Antibody variants and their predicted binding to a RadC-like protein

The target is the DNA repair protein RadC-like protein from Novosphingobium, with the sequence: MLSRDFPPLLADMMGPLAREVLLIAYLDTHGHALGHVFLGGEDANAVHGRYRPLIAPALRLGAAGFLLAHNHPSGDPRPSAADIRATHGLQALGRALELEFADHLVVGGRQVTSMRACGLLGGRIERRRRAA

The starting antibody Fv, numbered sequentially along each chain, is: VH: QVQLVQSGAEVKKPGASVKVSCKASGYIFTRRPIHWVRQAPGQGLEWMGWIRPVNGNTNYAQKVQGRVTMTADTSTSTAYMDLRSLRSDDTAVYYCARPLGFITIGVWGQGTTVTVSS VL: DIVMTQTPLSLSVTPGQPASISCKSSQSVANWLEFINLYWYLQKPGQPPQLLIYEASKRASGVPDRFSGSGSGTDFTLKISRVEAEDVGIYYCMQDLQEPSTFGQGTKVEIK

Predicted starting complex, target first:
């Protein structure tokens, strides 16, 4: 499922949506999806304040980590300041539970921005010092 | 501290079976798979497969498919590797291992020597 | 299966001198997220293997900075800037892009 074709698939699936949708993919050590969750509307916005429900399926699946994706209905693929803050919070929570944060993909129209590629994520093991 | 402690050395005859145990501690056993890797004398490392204790799912390397069964007992936090129809070329040190983050083979057990000889 | 080829298979080094080990993969080991699934392990005499390097170049916790990894695509190198007696053992590269995880043949490092 997760491959070089995944970002174009996300753009096709999520780019046209009129509302924000959050996808969470729970990954094994090879980056294969063990499961996923879609959250929409008010639930997608709640990710900024209530992280535990997003992490619980990772523990039940025995996942090594997880990946986030969401869309901007505006068509702007750039991560917002709120997106960056939420990402750092989830990285810290994941690290405390030995869950790797693979990436956060932002879909705007037909474009997909990787927060990892933009340098908006921290180091996998040592991020805690910087994120504080 | 994550630890994987394996059962002791075994000597077997061709055609027999061996069951190696791997007791995990220092983490929640169901949260990570257990991998098995073996090393024949004077040779390199060979991946054998994994088990996910949370649901019992397994994946075996082709070379041992049909002769291996990997199991897990969540009540004792112990994984097992049962290799049947032993041949002399199954003589090896057998390691269990678990991931460290996205690193599939990060923490290793001490190894279990299995000798198959007439 | 991805074949991992190490050179040399044996290396005899004067204490304090550098050592270099090459690992070539039969295909790229970078995933679509551009993580390089290339690892180095050291197996000291009588011990299980231990992780030295992950993602081709990142040192595992507790690994001295005299160990460094580099490379991309299919060509990777492990360097020891100054070999010490405790570095004796067999070094393995491993790919974990896809199952089965596969290891190089190993490089035995000895002190002259």
């Amino acid at each position: 499922m997760l491959s070089r074709d995944f970002p174009p698939l996300l753009a096709d699936m999520m780019g046209p949506l009129a509302r924000e949708v959050l996808l969470i993919a729970y990954l094994d050590t090879h980056g294969h999806a063990l499961g996923h969750v879609f959250l929409g509307g008010e639930d997608a916005n709640a990710v900024h304040g209530r992280y535990r429900p997003l992490i619980a399926p990772a523990l039940r699946l025995g996942a090594a980590g997880f990946l986030l994706a969401h869309n901007h209905p505006s068509g702007d693929p750039r991560p917002s300041a709120a997106d960056i803050r939420a990402t750092h919070g989830l990285q810290a929570l994941g690290r405390a539970l030995e869950l790797e944060f693979a990436d956060h993909l932002v879909v705007g129209g037909r474009q997909v921005t990787s927060m990892r590629a933009c340098g908006l994520l921290g180091g996998r093991i040592e991020r805690r010092r910087r994120a504080a | 501290q994550v630890q994987l402690v394996q059962s002791g050395a075994e000597v077997k005859k061709p055609g027999a079976s061996v069951k190696v145990s791997c007791k995990a501690s220092g983490y929640i056993f169901t949260r990570r798979p257990i991998h098995w890797v073996r090393q024949a004398p004077g040779q390199g490392l060979e991946w054998m497969g994994w088990i996910r204790p949370v649901n019992g799912n397994t994946n075996y390397a082709q070379k041992v498919q049909g002769r291996v069964t990997m199991t897990a007992d969540t009540s004792t936090s112990t994984a097992y590797m049962d290799l049947r129809s032993l041949r002399s070329d199954d003589t090896a040190v057998y390691y269990c291992a678990r991931p460290l983050g996205f690193i599939t083979i990060g923490v290793w057990g001490q190894g279990t020597t299995v000798t198959v000889s007439s | 299966d991805i074949v991992m080829t190490q050179t040399p298979l044996s290396l005899s080094v004067t204490p304090g001198q550098p050592a270099s080990i090459s690992c070539k993969s039969s295909q790229s080991v970078a995933n679509w997220l551009e993580f390089i699934n290339l690892y180095w392990y050291l197996q000291k005499p009588g011990q299980p293997p231990q992780l030295l390097i992950y993602e081709a170049s990142k040192r595992a916790s507790g690994v001295p900075d005299r160990f460094s990894g580099s490379g991309s695509g299919t060509d990777f190198t492990l360097k020891i800037s100054r070999v010490e007696a405790e570095d004796v053992g067999i070094y393995y590269c491993m790919q974990d892009l896809q199952e089965p995880s596969t290891f190089g043949q190993g490089t035995k490092v000895e002190i002259k």

All structures and all effects on binding described here come from computation, and none has been measured.

The first round, heavy-chain F102→H, is predicted to be strongly damaging. In the starting design, which serves as the reference until a variant surpasses it, this CDR-H3 phenylalanine rests against target L27, A64, G65, E100 and A102. The histidine variant cannot be placed on the target with confidence, so its contacts are unknown. Histidine keeps a flat ring but is smaller and more polar, which probably makes it a poor match for a largely nonpolar patch.

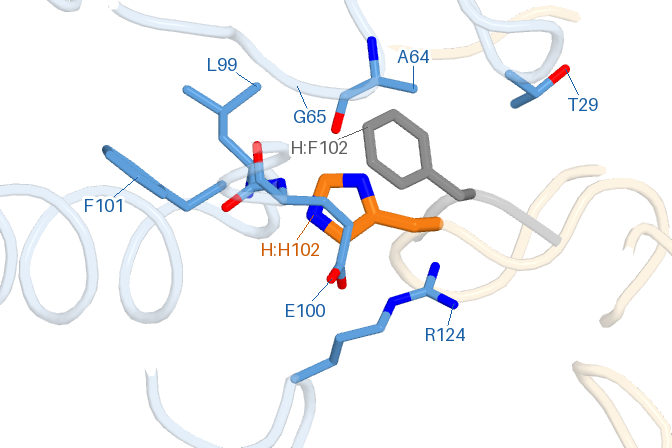
Heavy-chain F102→H, overlaid on the reference pose, with the old side chain in gray, the new one in orange and target residues, including T29, A64, G65 and E100, in blue. These views use one predicted model apiece and draw its polar contacts as dashes; the text follows the consensus of the predictions, so the two can differ.

In the second round, heavy-chain G101→R is predicted to do severe damage. The glycine, also in CDR-H3, only grazes target T29, A64, E98 and E100, and the arginine variant has no reliable modelled complex. Two nearby glutamates might seem to invite a positive charge, but there may be no room for a long side chain, or the loop may need a backbone shape that glycine adopts most easily.

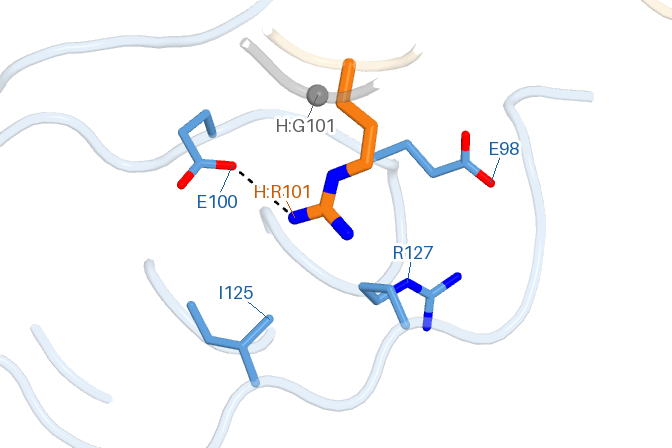
Heavy-chain G101→R with target E98, E100, I125 and R127.

The third round makes light-chain I36→T, which is predicted to be damaging. This CDR-L1 isoleucine has no consistent contact with the target, and the placement of the variant is uncertain, so contacts do not explain the result. An indirect role in supporting the loop is one possibility.

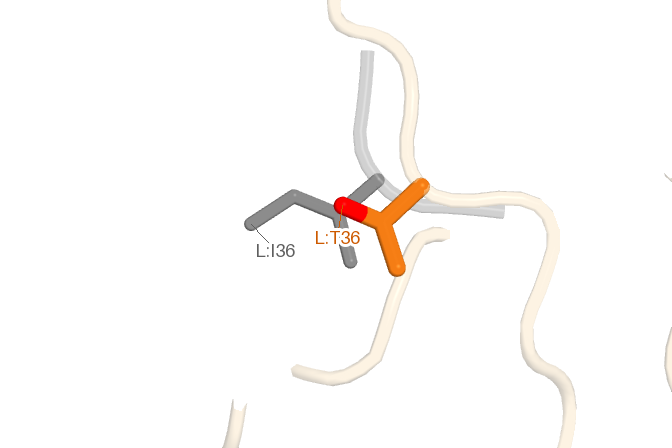
Light-chain I36→T, with no target residue near enough to be drawn.

Heavy-chain F102→K, in the fourth round, is predicted to be highly damaging. The ring that covers target L27, A64 and their neighbours gives way to a flexible, charged chain, and no dependable pose results. Target E100 is close by, but it does not appear to compensate. Together, lysine and histidine suggest that this site favors a broad hydrophobic surface.

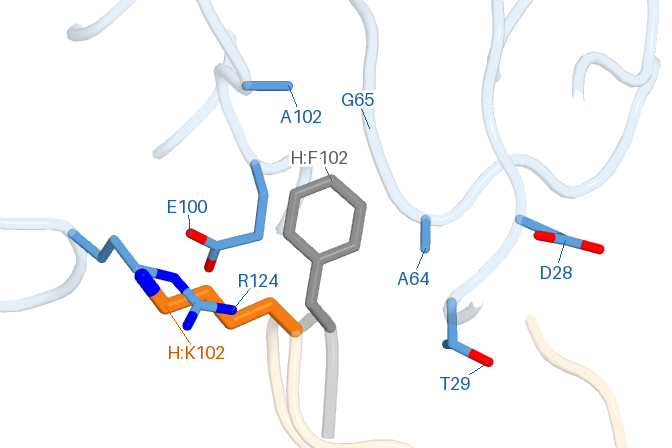
Heavy-chain F102→K, overlaid on the reference pose, among target residues including T29, A64, G65, E100 and A102.

For the fifth round, heavy-chain T104→S, the predicted effect is damaging. The CDR-H3 threonine forms a hydrogen bond with target T29. Serine retains a hydroxyl, but the model is too uncertain to show whether the bond survives. The extra methyl group of threonine may help to hold the hydroxyl, or the loop itself, in position.

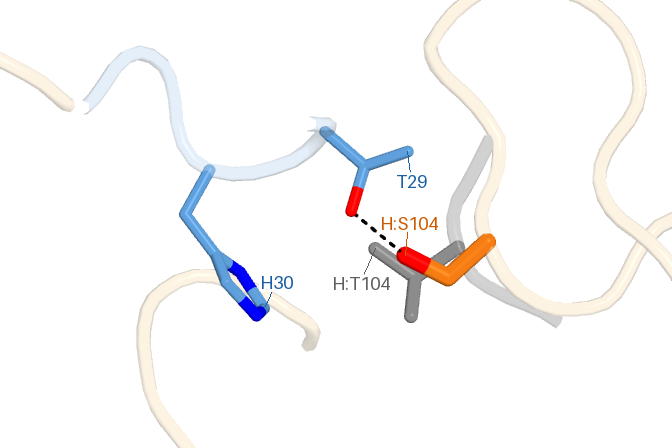
Heavy-chain T104→S beside target T29 and H30.

The sixth round introduces light-chain E34→G and is predicted to be advantageous. The CDR-L1 glutamate makes only marginal contact with target R116, and the glycine makes no persistent contact at all. Elsewhere, a salt bridge between light-chain E55 and target R124 disappears. None of this accounts for the gain, although glycine might let the loop settle with less strain. The variant becomes the reference.

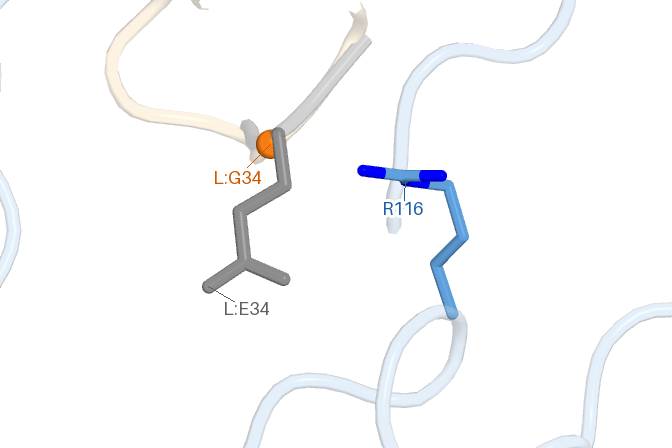
Light-chain E34→G and target R116.

Light-chain E99→R follows in the seventh round and is predicted to be severely damaging. The CDR-L3 glutamate lies against target H30, whereas the arginine variant yields no trustworthy arrangement of the complex. A carboxylate can pair favorably with histidine, so reversing the charge while lengthening the side chain plausibly spoils the match.

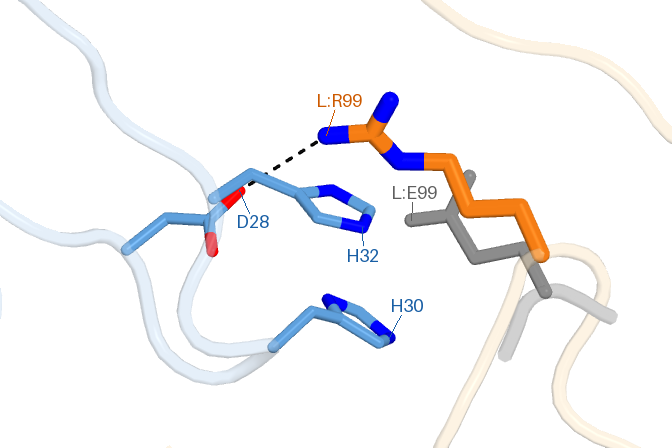
Light-chain E99→R with target D28, H30 and H32.

At the same position, the eighth round tests light-chain E99→Y, also predicted to be damaging, though less so than arginine. Tyrosine sits against target H30 just as glutamate does, so touching the histidine is evidently not enough. The order of acidic, then neutral, then basic suggests an electrostatic preference here.

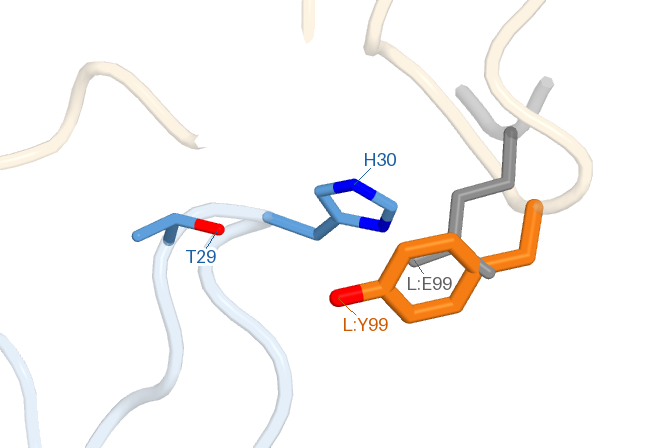
Light-chain E99→Y with target T29 and H30.

In the ninth round, heavy-chain R32→P is predicted to be strongly damaging. This CDR-H1 arginine forms hydrogen bonds to the backbone of target A63 and E98, and with proline the binding mode becomes uncertain. Proline has no hydrogen-bond donor and restricts its own backbone, so it probably both removes the bonds and distorts the loop.

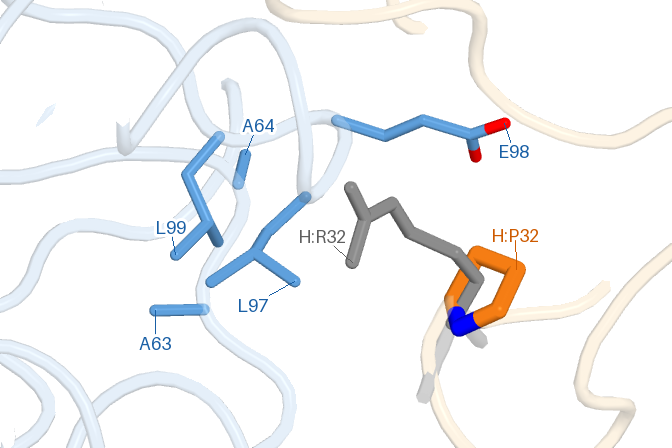
Heavy-chain R32→P near target A63, A64, L97, E98 and L99.

The tenth round brings light-chain N37→R, which is predicted to be advantageous. The CDR-L1 asparagine does not steadily engage the target, while arginine forms a hydrogen bond to the backbone of target T29. Its greater reach probably bridges a gap that asparagine cannot, and this appears to outweigh a lost contact between heavy-chain F102 and target D28. The reference now carries light-chain G34 and R37.

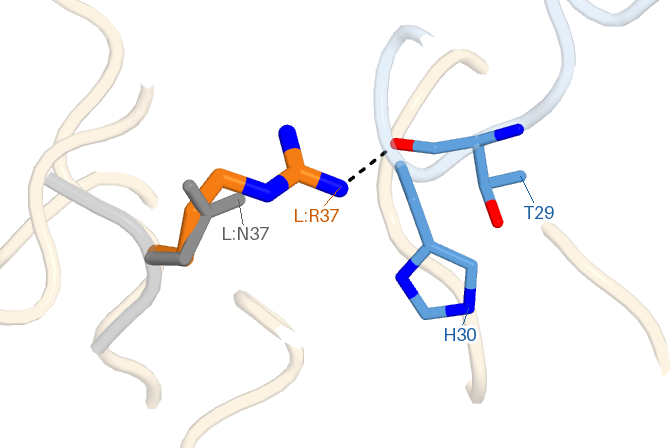
Light-chain N37→R beside target T29 and H30.

Light-chain D96→S, the change in the eleventh round, is predicted to be highly damaging. Both residues bond to target H30 through the backbone at this CDR-L3 position, so the local contact does not explain the loss. Farther away, heavy-chain R52 leaves target L34 and the backbone of target G62 for a salt bridge with target D28. Heavy-chain T104 loses its hydrogen bond to target T29, and the backbone of heavy-chain G101 gains one to target E98. Removing a negative charge near the histidine may therefore shift the whole interface into a less favorable fit.

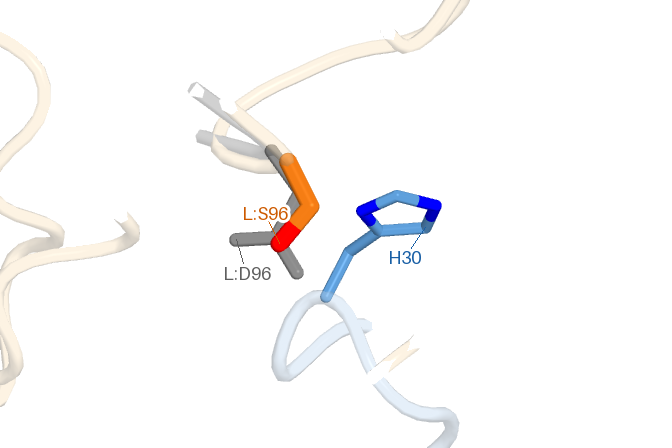
Light-chain D96→S and target H30.

In the twelfth round, light-chain L33→Y is predicted to cause severe damage. With leucine, the CDR-L1 backbone forms a hydrogen bond to target R116, whereas tyrosine leans on target L67 instead. The neighbouring light-chain W32 loses contact with target L2, and heavy-chain R52 again exchanges target L34 and G62 for the salt bridge with target D28. The larger ring seems to find its new contact at the cost of displacing established ones.

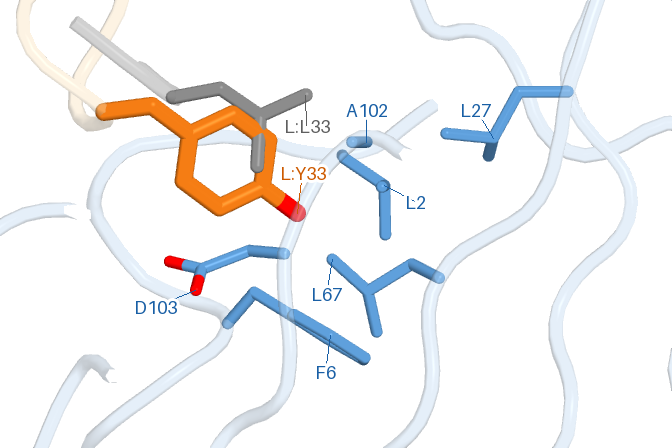
Light-chain L33→Y among target L2, F6, L27, L67, A102 and D103.

The thirteenth round combines light-chain D96→S + S101→E, a pair predicted to be advantageous. Light-chain S101 only brushes target H30, but the glutamate replacing it forms a hydrogen bond to that residue. Light-chain position 96 now scarcely reaches the histidine, light-chain E99 loses a hydrogen bond to it, and light-chain F35 parts from target A102. Because light-chain D96→S alone is highly damaging in predictions against the same reference, the new glutamate makes the difference, perhaps by restoring a carboxylate near the histidine from a better angle. It is not tested alone, so whether the serine contributes is unknown. Both changes enter the reference.

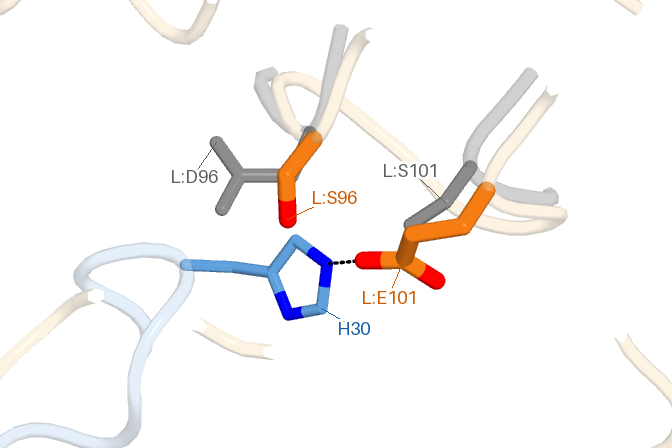
Light-chain D96→S + S101→E with target H30.

The fourteenth round combines heavy-chain V54→L + T104→D, a pair predicted to be strongly damaging. In CDR-H2, the valine only skims target R60 and L61, while leucine settles against the latter. In CDR-H3, aspartate keeps the hydrogen bond that threonine makes to target T29. However, heavy-chain R52 loses contact with target L34, and heavy-chain F102 with target L27 and T29. Either the added bulk or the added charge could disturb these neighbours, and the two cannot be separated here. Neither change is kept.

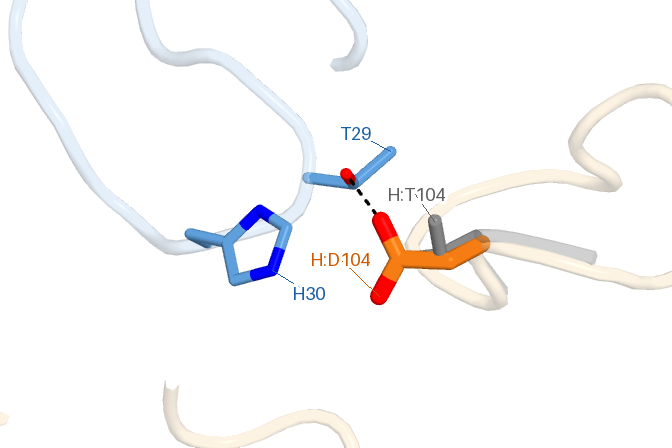
Heavy-chain T104→D beside target T29 and H30.

The best design overall is that of the thirteenth round, carrying light-chain E34→G + N37→R + D96→S + S101→E and an unchanged heavy chain. It is predicted to bind far better than the starting design, and its interface is modelled with confidence. Its sequence is: VH: QVQLVQSGAEVKKPGASVKVSCKASGYIFTRRPIHWVRQAPGQGLEWMGWIRPVNGNTNYAQKVQGRVTMTADTSTSTAYMDLRSLRSDDTAVYYCARPLGFITIGVWGQGTTVTVSS VL: DIVMTQTPLSLSVTPGQPASISCKSSQSVANWLGFIRLYWYLQKPGQPPQLLIYEASKRASGVPDRFSGSGSGTDFTLKISRVEAEDVGIYYCMQSLQEPETFGQGTKVEIK

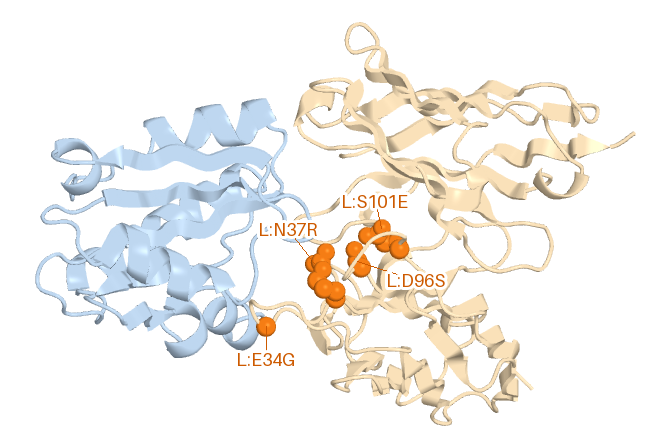
The whole final complex, with the target in pale blue, the antibody in pale orange and the side chains that differ from the start as orange spheres.

The predictions favor a binder with two aromatic anchors. Heavy-chain F102 covers the patch around target L27, A64, G65 and A102, and light-chain W32, which is never varied, lies along target L2, S3, R4, F6 and P7. Around them, long hydrogen-bond donors reach the target's backbone: heavy-chain R32 at target A63 and E98, heavy-chain R52 at target G62, and light-chain R37 at target T29. Heavy-chain R98 adds a salt bridge with target E98, and threonine is preferred to serine at heavy-chain position 104, opposite target T29. Target H30 is best served by acidic neighbours, here light-chain E99 and E101. Glycine is favored over the alternatives examined at heavy-chain position 101 and light-chain position 34.

The predictions disfavor a polar or charged replacement for heavy-chain F102, proline at heavy-chain position 32, tyrosine at light-chain position 33, threonine at light-chain position 36, and uncompensated loss of negative charge near target H30. They also favor judging a new contact by what happens across the whole interface, since several variants gain one and still fare much worse.